# Nanobody design against a Bacteroidales nuclease domain

The target is the Phage-Barnase-EndoU-ColicinE5/D-RelE like nuclease 3 domain-containing protein from Bacteroidales.

Target sequence: MIRKERGKKRYRVSEIEDLFFYTLYNFRAYWVAGEIHNKVSRRIKQMCKINVDKYIVELHSEDLIHIFYRHFHDSDVRQKNISVNDVKKILDLINYCDSVEMSDLDHLKFKKRFPNGSYTFIVTIDNENKKLLGKTFWISA

Starting nanobody, numbered sequentially along the chain: QVQLVESGGALVQPGGSLRLSCAASGFTFGILIARWYRQAPGKEREWVAGMFIPLDKTSYEDSVKGRFTISRDDARNTVYLQMNSLKPEDTAVYYCNVIGENDYWGQGTQVTVSS

Folding the sequences together gives this model.
Amino acid sequence: MIRKERGKKRYRVSEIEDLFFYTLYNFRAYWVAGEIHNKVSRRIKQMCKINVDKYIVELHSEDLIHIFYRHFHDSDVRQKNISVNDVKKILDLINYCDSVEMSDLDHLKFKKRFPNGSYTFIVTIDNENKKLLGKTFWISA
Amino acid sequence: QVQLVESGGALVQPGGSLRLSCAASGFTFGILIARWYRQAPGKEREWVAGMFIPLDKTSYEDSVKGRFTISRDDARNTVYLQMNSLKPEDTAVYYCNVIGENDYWGQGTQVTVSS
């Protein structure tokens, strides 16, 4: 079912809570977290030689499922449970990250310390549509 | 081998209650999403309720909100739909849908609400 619906029209939701609801309803929704800041895109260009200026950060239903399914498979006891409020922080994580690096050929890995833990967010770069697509997210103590 | 076994469908009077069960087996890592759908004769299958298990977050179709409750029993790996204040328009075949590693569907259980 999940793979069979990827080619169909996708529905934008305005709030992350709606992405969770719509994912329970069907798997063809996405949430726009926001635009990457010029400061961060310049840093990525300098460090990674990749131009992502004005790219839009998105989270899709199937990636949300992957994030939480990955958590069930992870036996690392140092990782913390992920809440809806934690997912809301992904734009701030990117735009105010402590570090960013290439992970694989088309992935960027962002890390940031928050008071409740160290957050890691991995995106896939979609140059064709000028988007950063969320793929993996976790919280370490 | 993953299996879903639905049960609990019956004939009830308007205002009555039923509890549907969906027993899941063969999952290694458990259930991520549980959903209930229903299909009345001559109509398309429609979503009724869903549960995002890691966050214990539930949602309901407007017409059943306040009357139906989705829940689970982790020890038995079973998902429930508690149906209260049943109306004739709730008459349908009810299907359990479960997402773990893959997307799985039950064969359905008939609920009939009739005087």
């Amino acid at each position: 079912m999940i793979r069979k619906e990827r080619g169909k029209k996708r529905y934008r939701v305005s709030e992350i809570e709606d992405l969770f609801f719509y994912t329970l309803y069907n798997f063809r929704a996405y949430w726009v977290a926001g635009e990457i800041h010029n400061k961060v895109s310049r840093r990525i260009k300098q460090m990674c030689k990749i131009n992502v200026d004005k790219y839009i950060v998105e989270l899709h239903s199937e990636d949300l499922i992957h994030i939480f399914y990955r958590h069930f498979h992870d036996s690392d006891v140092r990782q913390k449970n992920i809440s809806v409020n934690d997912v809301k922080k992904i734009l701030d994580l990117i735009n105010y990250c402590d570090s960013v690096e290439m992970s694989d050929l088309d992935h960027l890995k962002f890390k940031k310390r928050f008071p409740n833990g160290s957050y890691t967010f991995i995106v896939t770069i979609d140059n064709e549509n000028k988007k950063l697509l969320g793929k993996t997210f976790w919280i370490s103590a | 081998q993953v299996q879903l076994v639905e049960s609990g469908g019956a004939l009830v009077q308007p205002g009555g209650s039923l509890r549907l069960s969906c027993a899941a087996s063969g999952f290694t890592f458990g259930i991520l999403i549980a959903r209930w759908y229903r299909q009345a004769p001559g109509k398309e299958r429609e979503w009724v309720a869903g549960m995002f298990i890691p966050l214990d977050k539930t949602s309901y179709e407007d017409s059943v909100k306040g009357r139906f409750t989705i829940s689970r029993d982790d020890a038995r790996n079973t998902v429930y739909l508690q149906m209260n204040s049943l109306k004739p328009e709730d008459t349908a075949v009810y299907y359990c849908n479960v997402i773990g590693e893959n997307d799985y569907w039950g064969q359905g259980t008939q609920v009939t609400v009739s005087s």

All structures and effects described here are computed, and none is confirmed by experiment.

## 1. Gly30→Ile and Leu55→Val

Nanobody Gly30, in CDR1, has no consistent contact with the target, while Leu55, in CDR2, rests against target Phe20 and Phe68. With both swaps, predicted affinity rises sharply, and this design becomes the parent sequence.

Ile30 reaches target Phe72 and His73. Val55 keeps both phenylalanine partners and adds target Ser83 and Val84. Elsewhere, nanobody Arg35 gains a hydrogen bond to the backbone of target Thr23 and a contact with Asn26, and nanobody Phe52 picks up target Leu64. Broader hydrophobic packing probably helps, though neither swap can be credited alone.

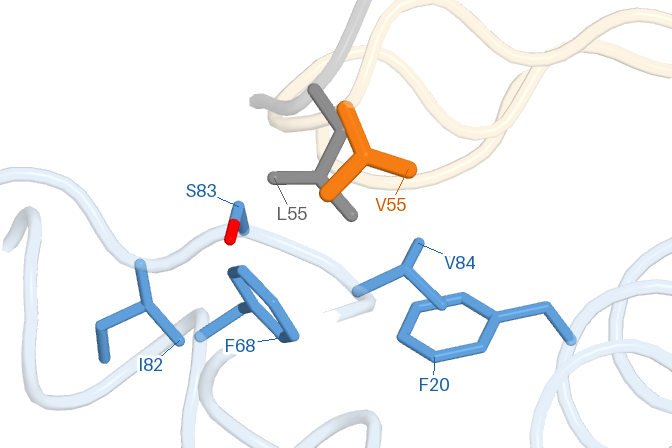
Leu55→Val, with the old side chain in gray, the new one in orange, and target Phe20, Phe68, Ile82, Ser83 and Val84 in blue. In every panel, a dashed line is a polar contact in that particular model; the discussion ignores those that don't recur across predictions.

## 2. Phe52→Leu and Thr58→Ala

Both swaps lie in CDR2. Phe52 sits among the target's helical residues Phe20, Leu24, Leu64 and Phe68, whereas Thr58 only grazes Leu24. The pair is computed to be highly unfavorable, so the parent sequence stays.

The model finds no reliable placement for the nanobody. Leucine may be too small to replace the ring in this hydrophobic patch, but Ala58 could also contribute.

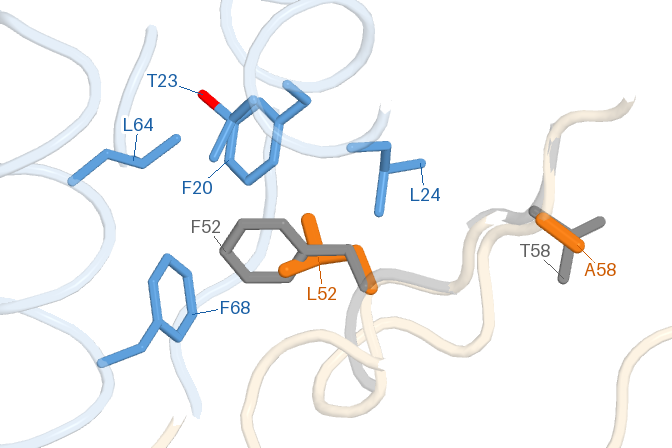
Phe52→Leu and Thr58→Ala, overlaid on the parent's pose beside target Phe20, Leu24, Leu64 and Phe68.

## 3. Phe52→Ser

Here nanobody Phe52 changes alone, putting a small polar side chain where the ring meets target Phe20, Leu24, Leu64 and Phe68. Predicted affinity falls steeply, and the swap is dropped.

No dependable binding mode emerges. Serine probably cannot cover the nonpolar surface that phenylalanine buries.

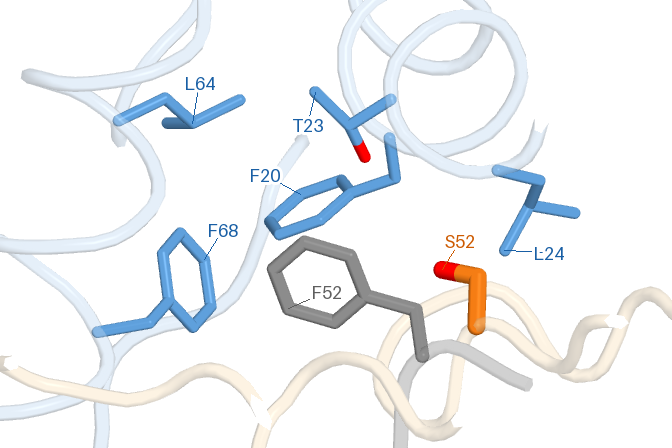
Phe52→Ser among target Phe20, Thr23, Leu24, Leu64 and Phe68.

## 4. Ile33→Tyr and Phe52→Trp

This design enlarges CDR1 Ile33, which touches target Ile65, and CDR2 Phe52 in its hydrophobic patch. The combination is expected to reduce affinity and is not kept.

The nanobody docks differently, with Tyr33 against target Phe68 and Phe72, and Trp52 against those two and Tyr69. The larger rings may not fit the original arrangement, though their separate effects are unknown.

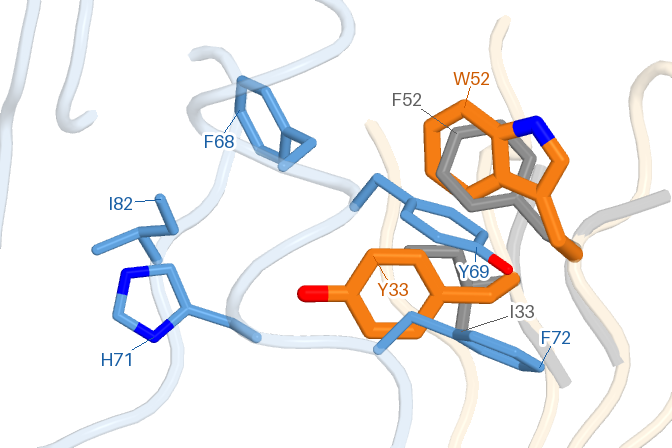
Ile33→Tyr and Phe52→Trp near target Phe68, Tyr69 and Phe72, with the parent overlaid on this design's pose.

## 5. Leu32→Ser

CDR1 Leu32 lies against three aromatic residues of a target helix: Phe68, Tyr69 and Phe72. Serine here is predicted to be very damaging, and the parent sequence keeps its leucine.

Ser32 only brushes target Ile65, Phe68 and Tyr69, and nanobody Ile30 loses its contact with Phe72. Leucine seems both to cover the rings and to help seat the neighboring part of the loop.

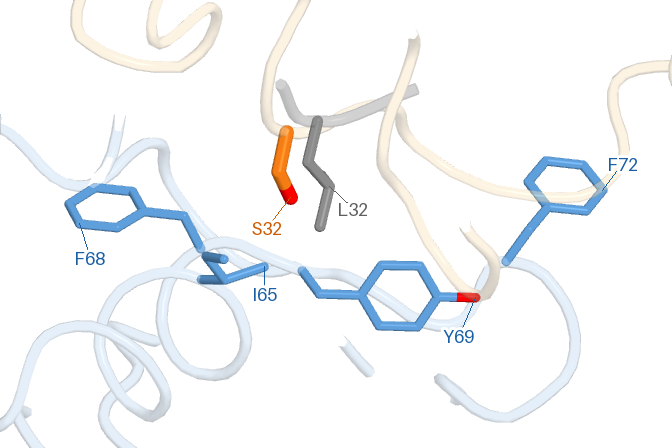
Leu32→Ser beside target Ile65, Phe68, Tyr69 and Phe72.

## 6. Arg35→Lys and Gly50→Ile

CDR1 Arg35 hydrogen-bonds to the backbone of target Thr23 and Leu24 and leans on the loop residue Asn26. CDR2 Gly50 makes only marginal contact with Leu24. Together the swaps are expected to reduce affinity greatly, and neither is retained.

The nanobody cannot be placed with confidence. Lysine keeps the charge but lacks arginine's broad array of hydrogen-bond donors, and isoleucine may crowd target Leu24. Either could be responsible.

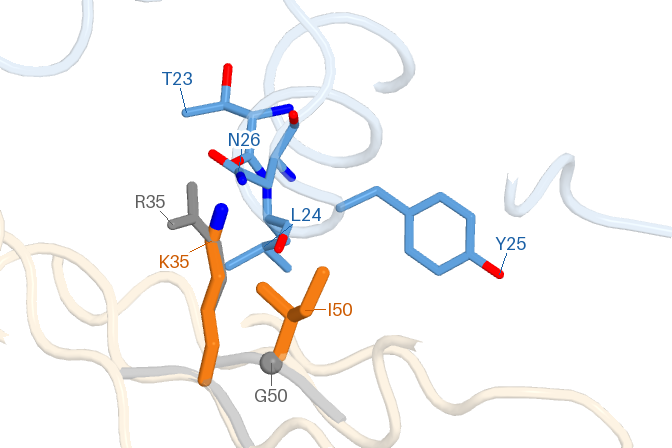
Arg35→Lys and Gly50→Ile, overlaid on the parent's pose near target Thr23, Leu24, Tyr25 and Asn26.

## 7. Arg35→Ser

This single swap shortens the nanobody side chain that reaches target Thr23, Leu24 and Asn26. It is computed to be strongly unfavorable and is discarded.

Ser35 retains only a faint contact with Leu24. Serine can donate a hydrogen bond, but it is probably too short to reach the target backbone from here.

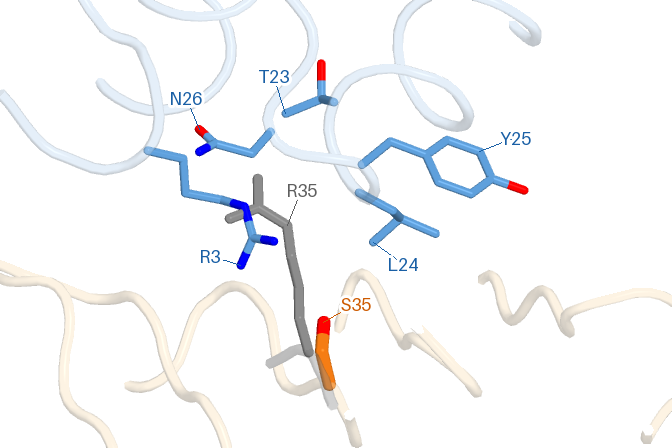
Arg35→Ser with target Arg3, Thr23, Leu24, Tyr25 and Asn26.

## 8. Ile99→Val

CDR3 Ile99 skims target Ile65, and valine trims it by one carbon. Predicted affinity rises, so Val99 joins the parent sequence.

Although smaller, valine makes fuller contact with Ile65. The shorter branched side chain may settle more easily against the target helix.

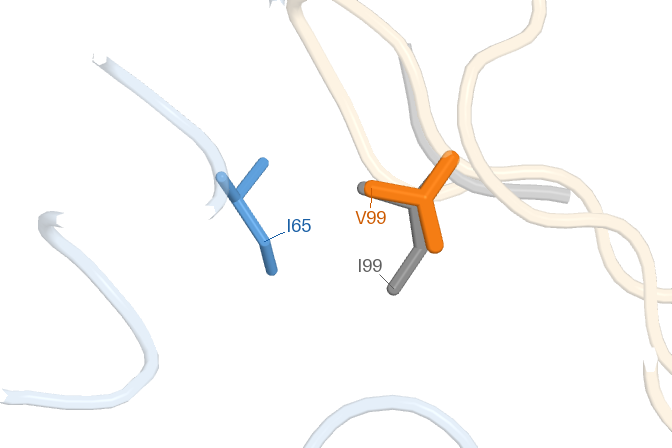
Ile99→Val next to target Ile65.

## 9. Arg35→Trp

A bulky aromatic replaces nanobody Arg35, which still bonds to the backbone of target Thr23 and Leu24 and touches Asn26. The swap is predicted to be severely damaging, and the parent sequence is unchanged.

The model yields no trustworthy complex. A rigid indole with one donor is unlikely to reproduce arginine's two backbone bonds.

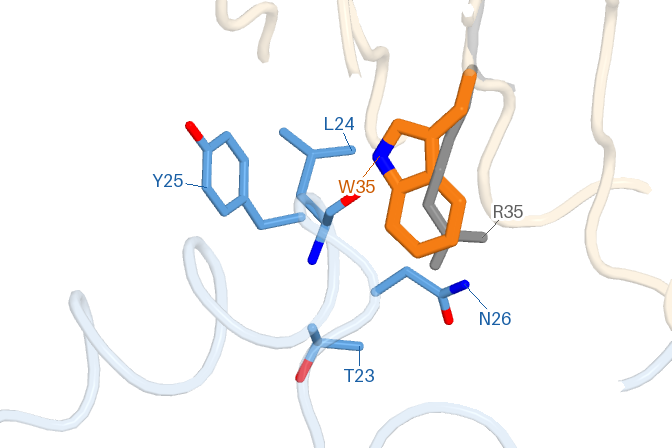
Arg35→Trp, overlaid on the parent's pose beside target Thr23, Leu24, Tyr25 and Asn26.

## 10. Phe52→Asn

In the current parent, nanobody Phe52 contacts target Phe20, Thr23, Leu64 and Phe68. With asparagine, predicted affinity falls far below the parent's, so phenylalanine stays.

The nanobody's position is left uncertain. As with serine, a smaller polar group appears poorly suited to this mostly nonpolar patch.

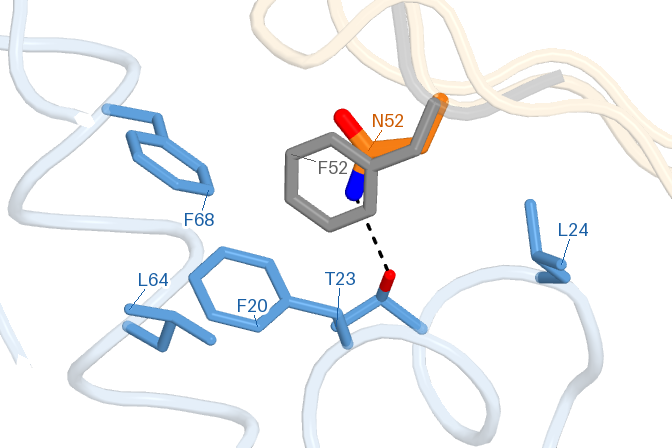
Phe52→Asn among target Phe20, Thr23, Leu24, Leu64 and Phe68.

## 11. Val99→Ser and Glu101→Met

In CDR3, Val99 presses on target Ile65, while Glu101 both rests against target Tyr69 and hydrogen-bonds to it. This design is computed to be very unfavorable and is set aside.

Ser99 has no persistent target contact, and Met101 touches Tyr69 without the hydrogen bond. Nanobody Phe52 trades target Thr23 for Leu24, and framework Trp47 gains a bond to the Leu24 backbone. The two CDR3 losses probably outweigh these gains, but their shares cannot be separated.

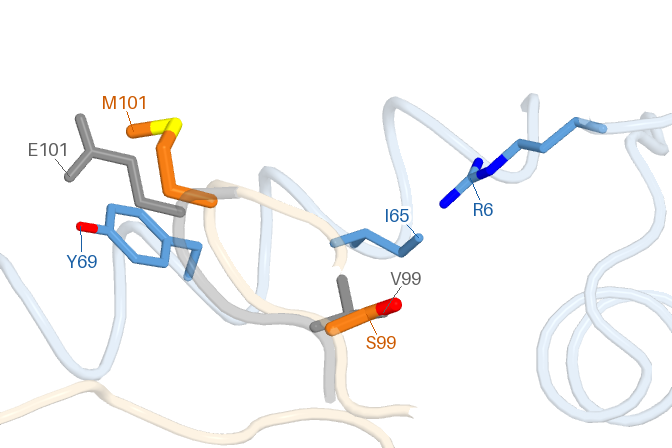
Val99→Ser and Glu101→Met with target Arg6, Ile65 and Tyr69.

## 12. Thr58→Phe

CDR2 Thr58 lies at the fringe of the interface, just within reach of target Leu24. Phenylalanine here is expected to enhance affinity and is carried into the parent sequence.

Phe58 itself only grazes target Phe21 and Leu24, so its own contacts do not explain the gain. Its neighbor Ser59, however, now touches and hydrogen-bonds to target Tyr25, which suggests an indirect effect on how this stretch of the nanobody sits.

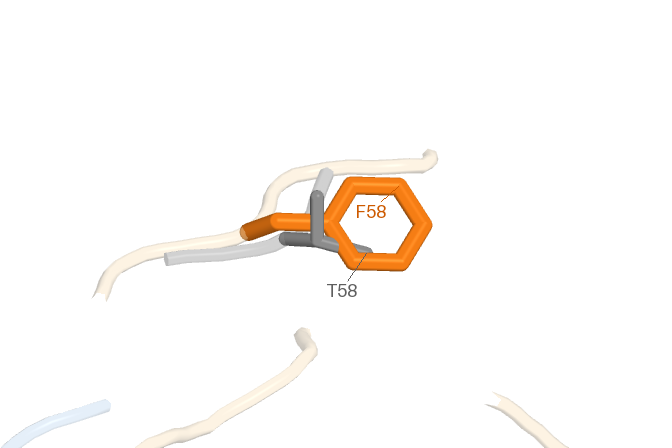
Thr58→Phe, with no target residue near enough to be drawn.

## 13. Arg35→Pro

Proline takes the place of nanobody Arg35, the partner of target Thr23, Leu24 and Asn26. Predicted affinity falls by a wide margin, and the swap is not adopted.

No convincing docking results. Proline has no hydrogen-bond donor to offer the target backbone and may also distort the nanobody locally.

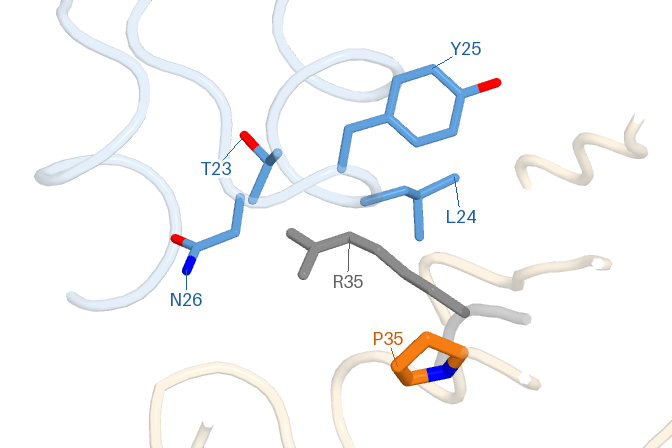
Arg35→Pro, overlaid on the parent's pose near target Thr23, Leu24, Tyr25 and Asn26.

## 14. Phe52→Pro and Gly100→Ser

CDR2 Phe52 nestles against target Phe20, Thr23, Leu64 and Phe68, and CDR3 Gly100 lightly touches target Ile65 and Tyr69. The double swap is predicted to be highly damaging, leaving the parent sequence as it is.

The nanobody adopts another pose, with Pro52 on target Tyr69 and Phe72 and a backbone-to-backbone hydrogen bond between Ser100 and target Val84. Loss of the ring would fit the other results at position 52, although Ser100 may play a part.

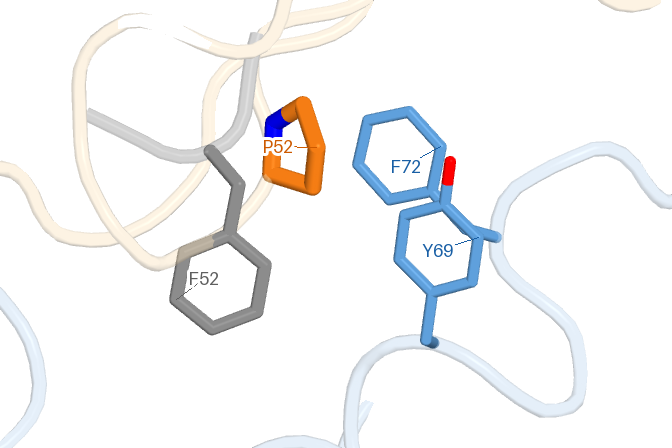
Phe52→Pro near target Tyr69 and Phe72, with the parent overlaid on this design's pose.

## 15. Arg35→Glu

This swap reverses the charge of nanobody Arg35, which bonds to the backbone of target Thr23 and Leu24 and contacts Asn26. It is expected to reduce affinity drastically and is rejected.

The binding mode shifts, leaving Glu35 in glancing contact with target Phe72, His73 and Asn81. A carboxylate cannot donate hydrogen bonds to backbone carbonyls, which probably removes an anchor of the original pose.

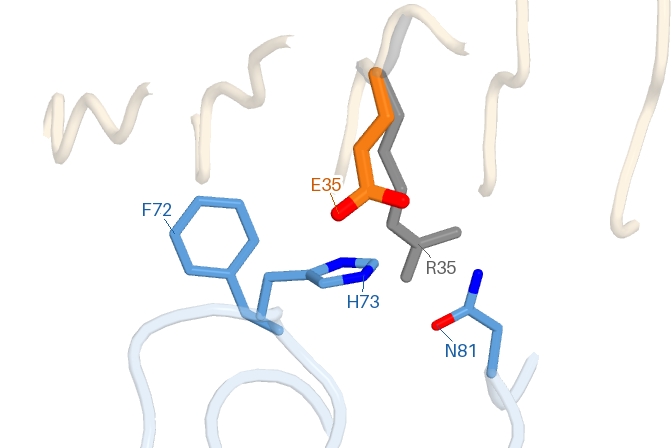
Arg35→Glu near target Phe72, His73 and Asn81, with the parent overlaid on this design's pose.

## The best design and what the predictions favor

Design 12 is the best overall, combining Gly30→Ile, Leu55→Val, Thr58→Phe and Ile99→Val. Its interface is modelled with confidence, and its predicted affinity is far above that of the starting nanobody.

Final sequence: QVQLVESGGALVQPGGSLRLSCAASGFTFIILIARWYRQAPGKEREWVAGMFIPVDKFSYEDSVKGRFTISRDDARNTVYLQMNSLKPEDTAVYYCNVVGENDYWGQGTQVTVSS

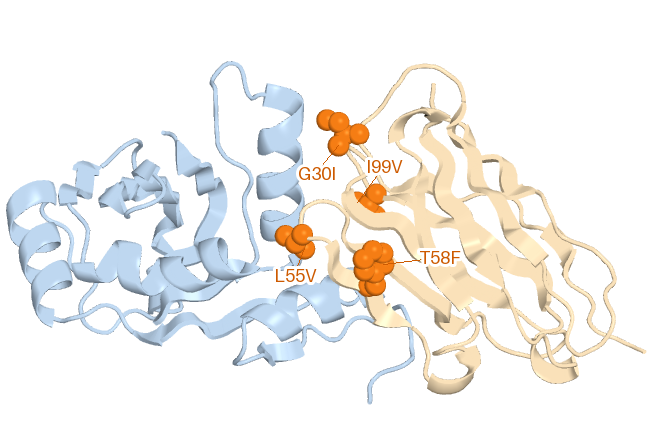
The final complex, with the target in pale blue, the nanobody in pale orange and the side chains that differ from the start as orange spheres.

The predictions favor hydrophobic coverage of the target's helices. Nanobody Phe52 fits against target Phe20, Leu64 and Phe68, with nanobody Pro54 and Val55 sharing Phe68. Aliphatic side chains at nanobody positions 30 and 32 cover target Tyr69 and Phe72, while nanobody Ile33 and Val99 meet target Ile65. Valine is preferred to isoleucine at position 99, and phenylalanine to threonine at 58.

The favored polar contacts are nanobody Arg35 with the backbone of target Thr23 and Leu24, Glu101 with target Tyr69, and Ser59 with target Tyr25, which framework Trp47 also touches.

The predictions argue most consistently against replacing Arg35 or Phe52. Every design that does so fares worse, including those with similar side chains, although these carry a second swap. Serine at position 32 is also disfavored, as is giving up the Val99 packing and the Glu101 hydrogen bond together.